User: What is the target, and where is its site?

Model: It is the ferredoxin subunit of a bacterial 3-phenylpropionate/cinnamic acid dioxygenase. The site combines strands, loops and a short helical turn, with acidic, aromatic and aliphatic side chains.

User: Here is the target sequence: MSFTDVCSVSDVPSDAGLRIDTGPEAVAVFKIDGDFYAIEDKCPHGDWSLSDGYLDGGLIECSLHMAKFCVKTGKVCAPPAIRDVKVFPIKVVGDRVLIDLEPEAGI

The starting binder is this nanobody: DVQLVESGGGLVQAGGSLRVSCAASGRTSSIIAMGWFRQAPGKEREFVAAIAWRNDRTYYADSVKGRFTISRDSAKNTVYLQMNSLKPEDTAVYYCAAAAPYYDSGGYSSGLEPYWGQGTQVTVSS

A model of the two together, with the target as the first chain:
């Protein structure tokens, strides 16, 4: 497990995600009620960025396929989503957001 | 609600270019994305291109990458699809689409709703 400093807490919007694409997979970062979450940014249905989707009530909806995912768990919340999205370890240290961009690489 | 009007379709020779436009009206302040889908006879409607309203990030189907460019006029609720190097397999009805939250009479949203234009025919002759 290797945490990478990816952004400041203030870089993360309240009404959308922030895309982090410095690792092997793009990661979407969300701020929900003051807490931070990181999920797979690529919509399972295509090359859409979930960080550009519609964020409401802790659900992120892909603008192209209208698939809904729980930001906190990565779980599918409504059709037509075909699988859950990956969740990434995330923590805040001071005003910095750190993410393990390769959570399965060291196993 | 959200109304979409396409224009600019027509007949063009293979290898040629065509630009289609879509103007949005109504509840346009809630739009989060606009784009284009197409449907050829006997085929399912397929995604072509889209632009995210917040940051102007663009998305393209693999079949059109490098040939088509989506853009918008930031002062207007209008998107454009510039289609270059057209092929006969690009022949289709091109539909403008918008994604915006739906709000019920109590002001609650259950998520995004797709809004569609009536379509514009693009025919590419060999």
């Amino acid at each position: 497990m290797s945490f990478t400093d990816v952004c400041s807490v203030s870089d993360v919007p309240s009404d959308a995600g922030l895309r982090i694409d410095t690792g092997p997979e793009a990661v979407a970062v969300f701020k929900i009620d003051g807490d931070f979450y990181a999920i797979e940014d690529k919509c399972p249905h295509g090359d859409w960025s979930l960080s550009d989707g519609y964020l409401d009530g802790g659900l992120i909806e892909c603008s192209l396929h209208m698939a809904k995912f729980c930001v906190k768990t990565g779980k599918v919340c409504a059709p037509p989503a075909i699988r859950d999205v990956k969740v990434f370890p995330i923590k805040v240290v001071g005003d910095r957001v750190l993410i393990d961009l390769e959570p399965e690489a060291g196993i | 609600d959200v109304q979409l009007v396409e224009s600019g379709g027509g007949l063009v020779q293979a290898g040629g270019s065509l630009r289609v436009s879509c103007a949005a009206s109504g509840r346009t302040s809630s739009i989060i994305a606009m784009g284009w889908f197409r449907q050829a006879p006997g085929k399912e409607r397929e995604f072509v291109a889209a632009i995210a309203w917040r940051n102007d990030r663009t998305y393209y189907a693999d079949s059109v990458k490098g040939r088509f460019t989506i853009s918008r006029d930031s002062a207007k609720n209008t998107v454009y699809l510039q289609m270059n190097s057209l092929k006969p397999e690009d022949t289709a009805v091109y539909y403008c689409a918008a994604a915006a939250p739906y709000y019920d009479s109590g002001g609650y949203s259950s998520g995004l709703e797709p809004y569609w234009g009536q379509g514009t025919q693009v025919t590419v002759s060999s």

How should I read the results?

Model: All structures and binding effects here are computed, with none measured in a laboratory. Numbering runs sequentially along each chain, without an antibody scheme. The starting nanobody, our initial working design, has no reliable pose, so its contacts are unknown.

User: The first trial changes the binder's N to K at position 55 and Y to R at 59 in CDR2, plus L to Y at 112 and P to T at 114 in CDR3. What happens?

Model: Computed binding goes down. The added positive charge comes with no dependable pose, so contacts offer no explanation.

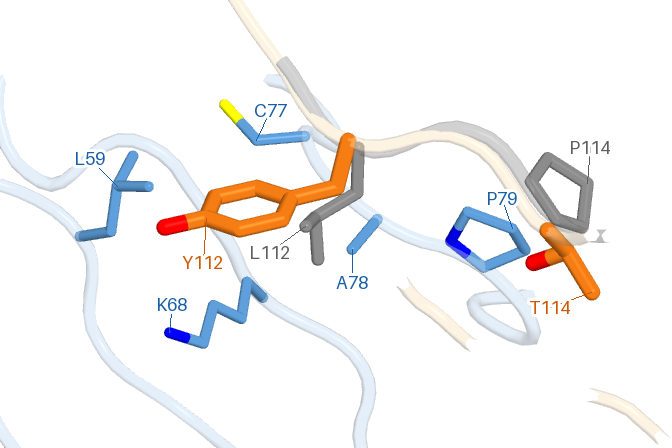
Positions 112 (L to Y) and 114 (P to T) near target K68 and P79, with old side chains gray, new ones orange and target residues blue. Dashes in these pictures mark polar contacts in a single prediction; a bond that most other predictions lack is treated as absent in the text.

User: What about Y to R at position 103 with E to F at 113, both in CDR3?

Model: The pair is predicted to be deleterious. How the binder sits remains uncertain.

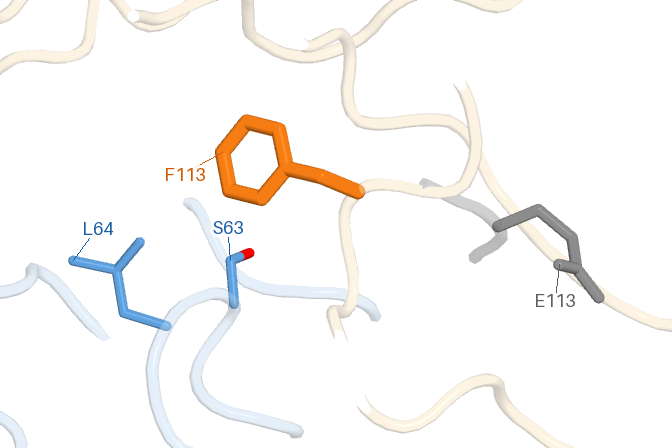
E to F at position 113, beside target S63 and L64.

User: And E to F at position 113 with I to V at 32, in CDR1?

Model: This is also expected to hurt, again without a trustworthy pose.

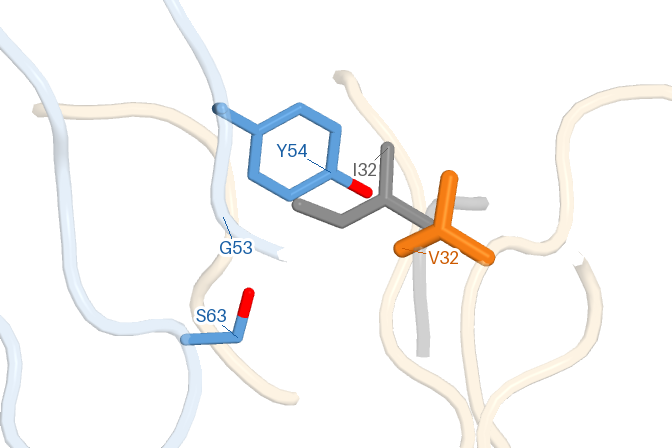
I to V at position 32, near target G53, Y54 and S63.

User: Suppose I to V at position 32 accompanies L to V at 112?

Model: Shortening both side chains is inferior by the score. There are still no reliable contacts to interpret.

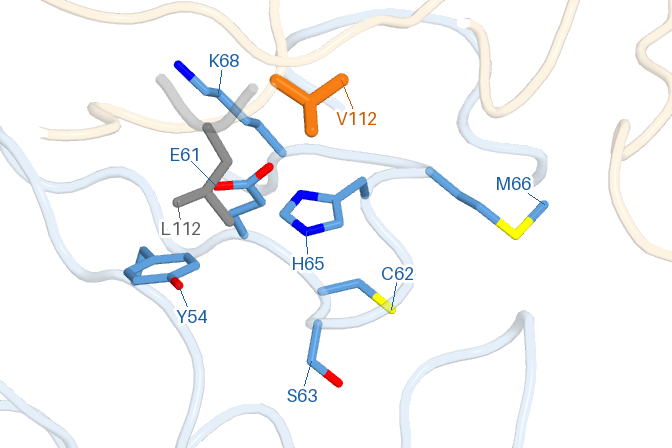
L to V at position 112, near target E61, S63 and M66.

User: Next come R to W at position 54, R to K at 57 and Y to D at 59, all in CDR2, with Y to R at 103.

Model: They are predicted to impair binding, and docking stays unresolved. The starting sequence remains the working design.

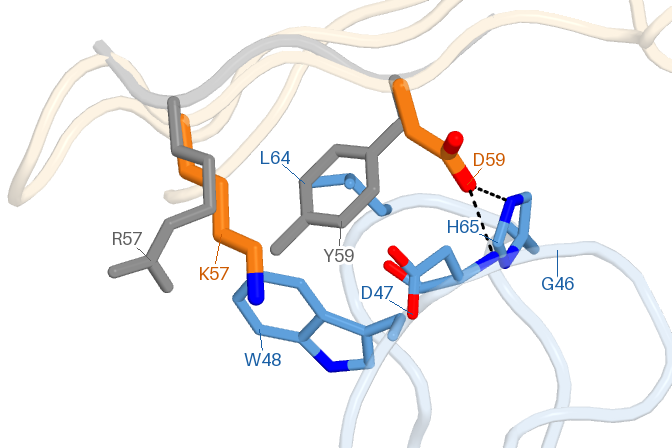
Y to D at position 59 and R to K at 57, near target D47 and W48.

User: How about A to G at position 50 in CDR2, with Y to R at 103, L to V at 112 and E to F at 113?

Model: Computed binding goes up, making this the working design. A pose emerges: binder V112 rests against target M66, F113 lies on target S63 and L64, and G50 grazes target W48. R103 has no consistent partner. Covering hydrophobic surface plausibly helps, but no single mutation earns the credit, since the CDR3 changes all appear in earlier losing combinations and G50 is never tested alone.

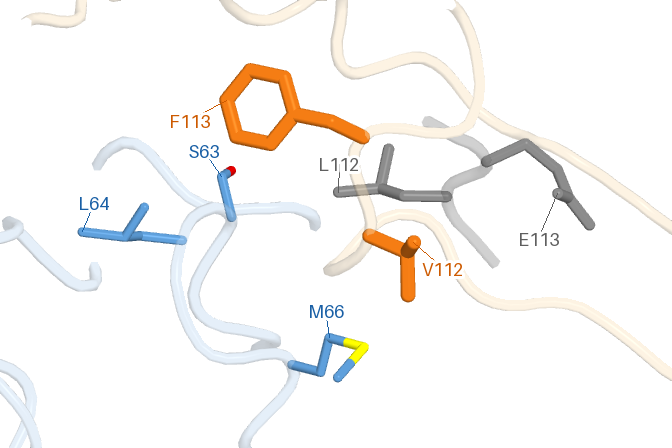
L to V at position 112 and E to F at 113, with target S63, L64 and M66.

User: What of R to K at position 103, which lacks a partner, and F to Y at 113, which covers target S63 and L64?

Model: The pair is predicted to be strongly deleterious, and the pose becomes unreliable. A hydroxyl may be unwelcome beside the target's leucine, although the lysine could also be responsible.

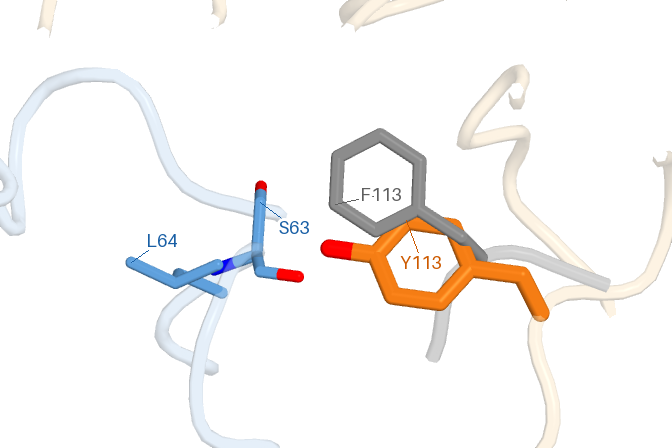
F to Y at position 113, by target S63 and L64.

User: Now take N to R at position 55, S to V at 110, G to N at 111 and V to G at 112. On the target, the old residues respectively hydrogen-bond to D52, brush Y54 and E61, bond to E61 through the backbone, and touch M66.

Model: The set is predicted to be neutral and is not kept. Binder V110 packs against target Y54, while N111 and G112 make backbone hydrogen bonds to target E61. R55 only skims target L18, and binder K65 loses its salt bridge to target D47. Gains and losses may cancel.

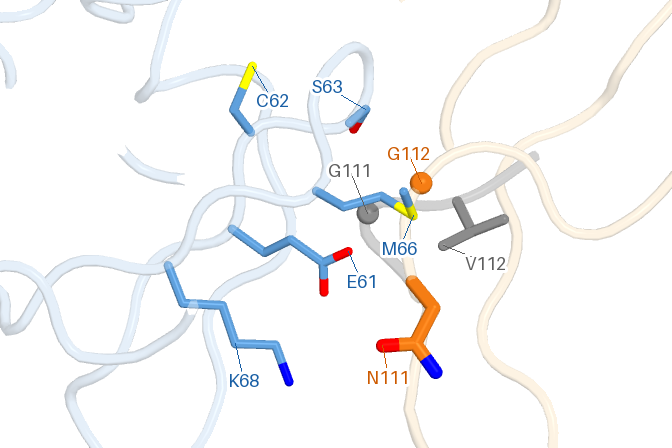
V to G at position 112 and G to N at 111, near target E61 and M66.

User: Consider I to M at position 32, Y to N at 59, S to Y at 110 and G to Y at 111. Binder I32 touches target Y54, while Y59 lies along target D47, W48 and S49, hydrogen-bonding to the S49 backbone and D52. Positions 110 and 111 sit by target E61.

Model: Computed binding falls sharply, with no credible pose left. Losing the ring at 59 or crowding CDR3 with tyrosines could each explain it.

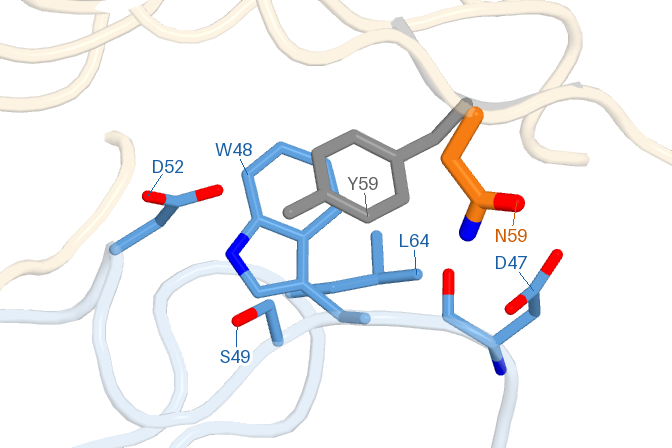
Y to N at position 59, near target D47, W48, S49 and D52.

User: And I to L at position 32, R to E at 57, Y to F at 59 and G to Y at 111? Besides the contacts just described, binder R57 forms a salt bridge with target D52 and leans against the like-charged target R19.

Model: This is expected to hurt badly, and the pose dissolves. Glutamate might suit target R19 but would repel D52, and phenylalanine lacks the hydrogen-bonding hydroxyl. The trial cannot separate these effects from the other mutations.

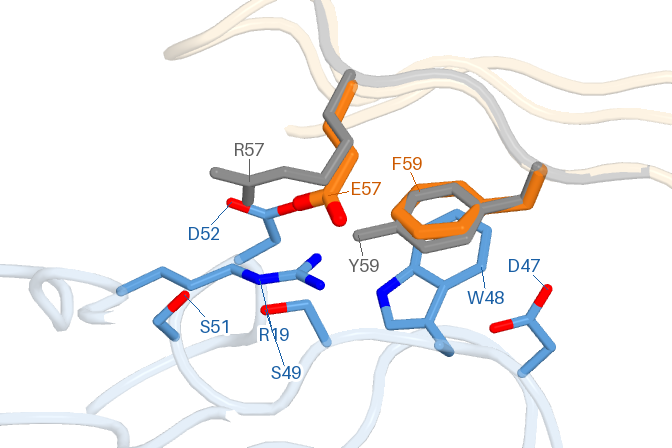
Y to F at position 59 and R to E at 57, near target R19, S49 and D52.

User: What does G to A at position 111 do alone? The glycine's backbone bonds to target E61.

Model: It is predicted to improve binding greatly and joins the working design. Alanine keeps that bond and adds packing against target Y54. Binder S109 gains a backbone hydrogen bond to target K68, and V112 reaches target S63 and H65. The methyl group probably fills a small space while restricting the loop's flexibility.

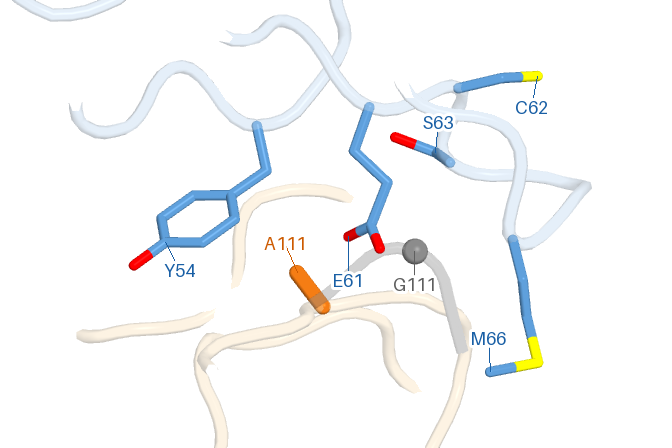
G to A at position 111, beside target Y54 and E61.

User: And I to V at position 32 alone, where isoleucine meets target Y54?

Model: That is far inferior by the score. Valine still touches Y54, so the contacts don't explain the size of the drop. Isoleucine's extra carbon may give a closer fit.

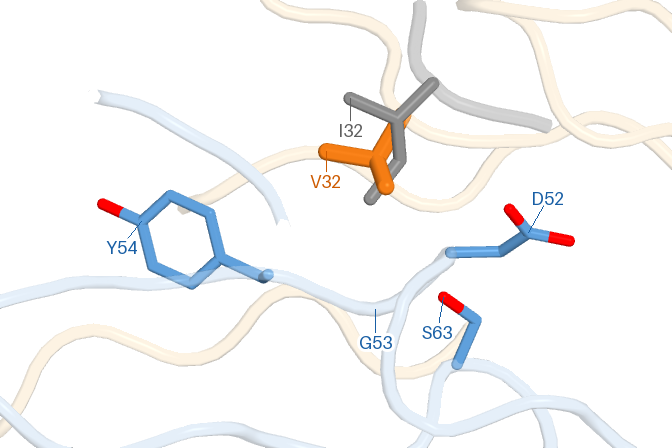
I to V at position 32, beside target Y54.

User: Next are S to A at position 109 and V to D at 112. The serine touches target Y54 and hydrogen-bonds to D56 and K68, while the valine nestles among target E61, S63, H65 and M66.

Model: Computed binding drops steeply, leaving no dependable pose. Aspartate would put negative charge beside target E61 and the nonpolar M66, a likely mismatch. Removing the serine hydroxyl may also contribute.

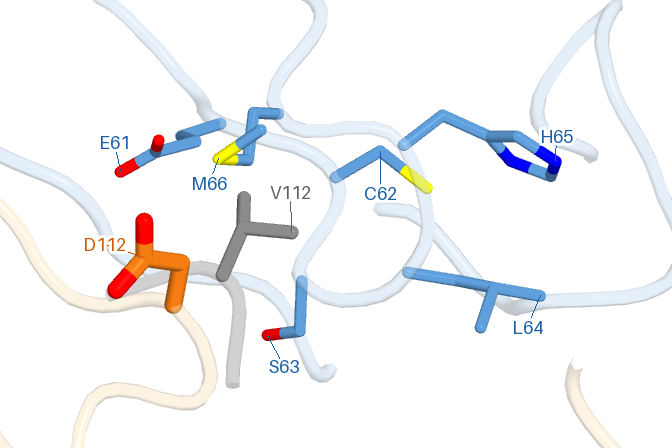
V to D at position 112, among target E61, S63, H65 and M66.

User: What about Y to T at position 59, which spans target D47 to S49 and bonds to D52, with A to Y at 111, which meets target Y54 and E61?

Model: Together they are predicted to impair binding severely, and docking becomes uncertain. Threonine probably lacks the reach, and tyrosine may overfill alanine's space. Every trial with tyrosine at 111 also alters 59, so the blame cannot be divided.

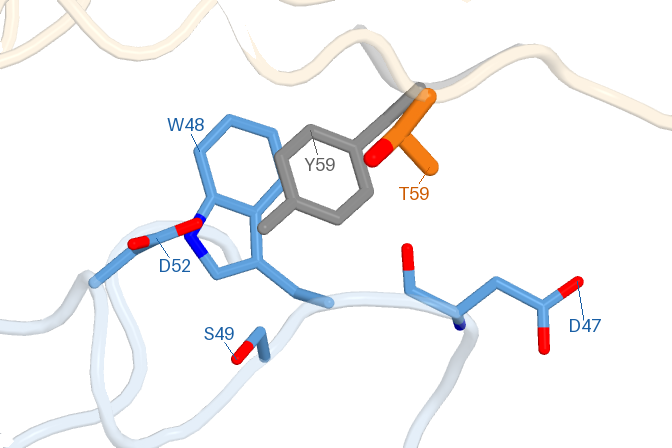
Y to T at position 59, near target D47, W48, S49 and D52.

User: How does R to Y at position 54 fare? The arginine forms a salt bridge with target D15 and touches A16.

Model: It is expected to hurt. Tyrosine makes only glancing contact with target P13, suggesting that the charge pair is worth more here than an aromatic ring.

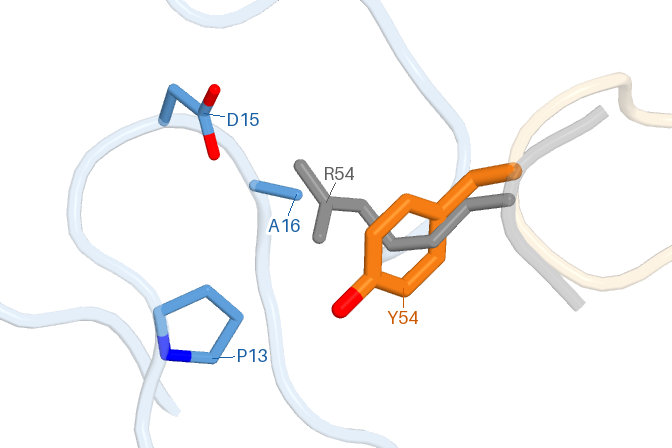
R to Y at position 54, near target P13, D15 and A16.

User: And G to S at position 106 with P to Q at 114? Neither CDR3 residue consistently touches the target.

Model: The pair is predicted to be beneficial and is carried forward. Neither new residue makes lasting contact either. However, binder A111 gains a backbone hydrogen bond to target S63, and F113 adds a backbone-to-backbone bond with S63 and packing against target W48. V112 loses target H65. The loop probably settles differently, through either mutation or both.

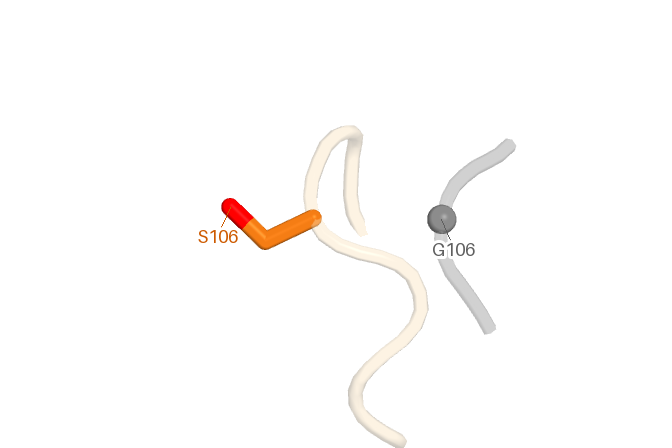
G to S at position 106, with no target residue near enough to draw.

User: What of A to S at position 111? Alanine touches target Y54, and its backbone bonds to target E61 and S63.

Model: Computed binding goes down. Serine retains the Y54 and E61 contacts and adds a side-chain hydrogen bond to E61, but loses the bond to S63. Binder S109 switches its hydrogen bond from target Y54 to D56. The new polar contact may not repay the cost of stripping water from a hydroxyl.

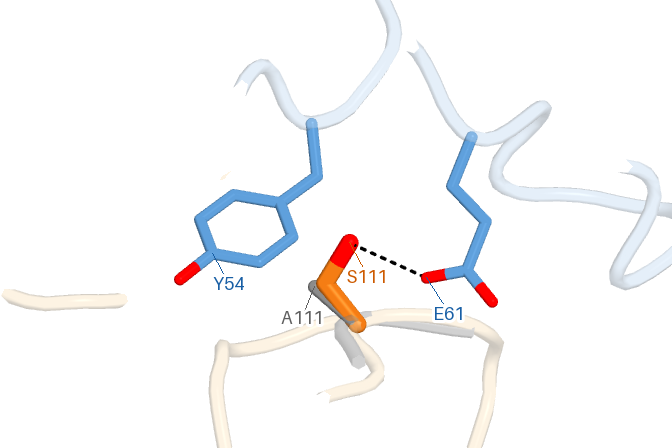
A to S at position 111, beside target Y54 and E61.

User: Then take I to V at position 32 with A to V at 99, in CDR3. The isoleucine rests on target Y54, and the alanine just reaches target S63.

Model: This is inferior by the score. Binder V99 packs against target S63 and S109 bonds to target D56, but V32 has no lasting contact and A111 loses its bond to S63. The earlier result for valine at 32 makes it a suspect, though bulk at 99 may also shift the loop.

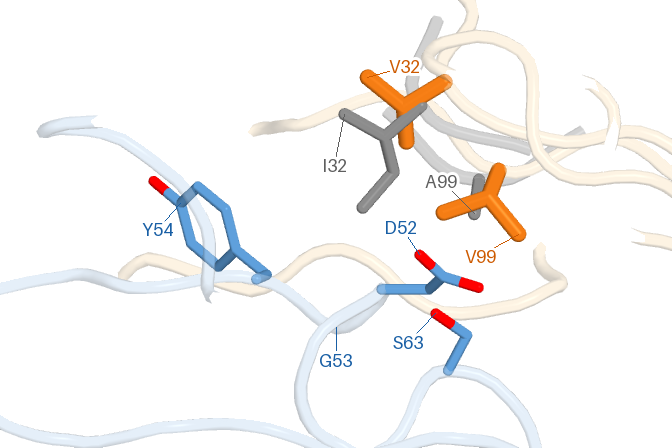
I to V at position 32 and A to V at 99, near target Y54 and S63.

User: Which design is best overall?

Model: It is the working design carrying G50, R103, S106, A111, V112, F113 and Q114. Its predicted binding is far better than the start's, with moderate confidence in the interface.

Its sequence is: DVQLVESGGGLVQAGGSLRVSCAASGRTSSIIAMGWFRQAPGKEREFVAGIAWRNDRTYYADSVKGRFTISRDSAKNTVYLQMNSLKPEDTAVYYCAAAAPYRDSSGYSSAVFQYWGQGTQVTVSS

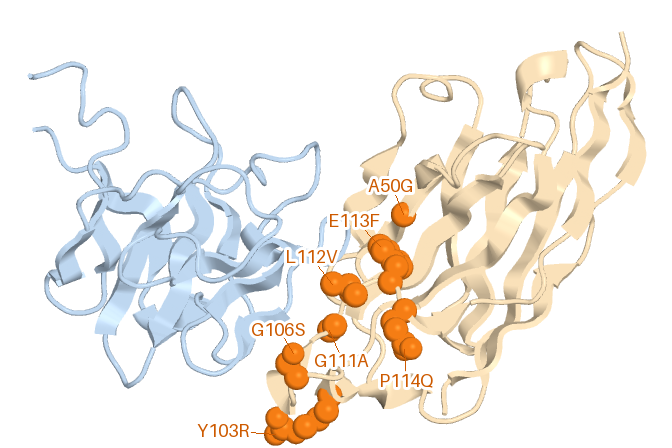
The final complex, with the target pale blue, the binder pale orange and side chains that differ from the start as orange spheres.

User: What does this target want from a binder?

Model: The predictions favor a close-fitting CDR3 whose backbone hydrogen-bonds to target E61, S63 and K68. Small, nonpolar alanine at binder position 111 and isoleucine at 32 suit target Y54. Valine at 112 covers target M66, while phenylalanine at 113 joins framework F37 and F47 around target L64 and also meets W48.

Around that packing, the modelled binder pairs R54, R57 and K65 with target D15, D52 and D47 respectively. Its Y59 supplies both a ring and hydrogen bonds along target D47 to D52.

The clearest things to avoid are shortening binder I32, making A111 polar and trading R54 for tyrosine. Combined mutations also argue, less directly, against bulk at 111, acids at 57 or 112, tyrosine at 113 and replacing Y59.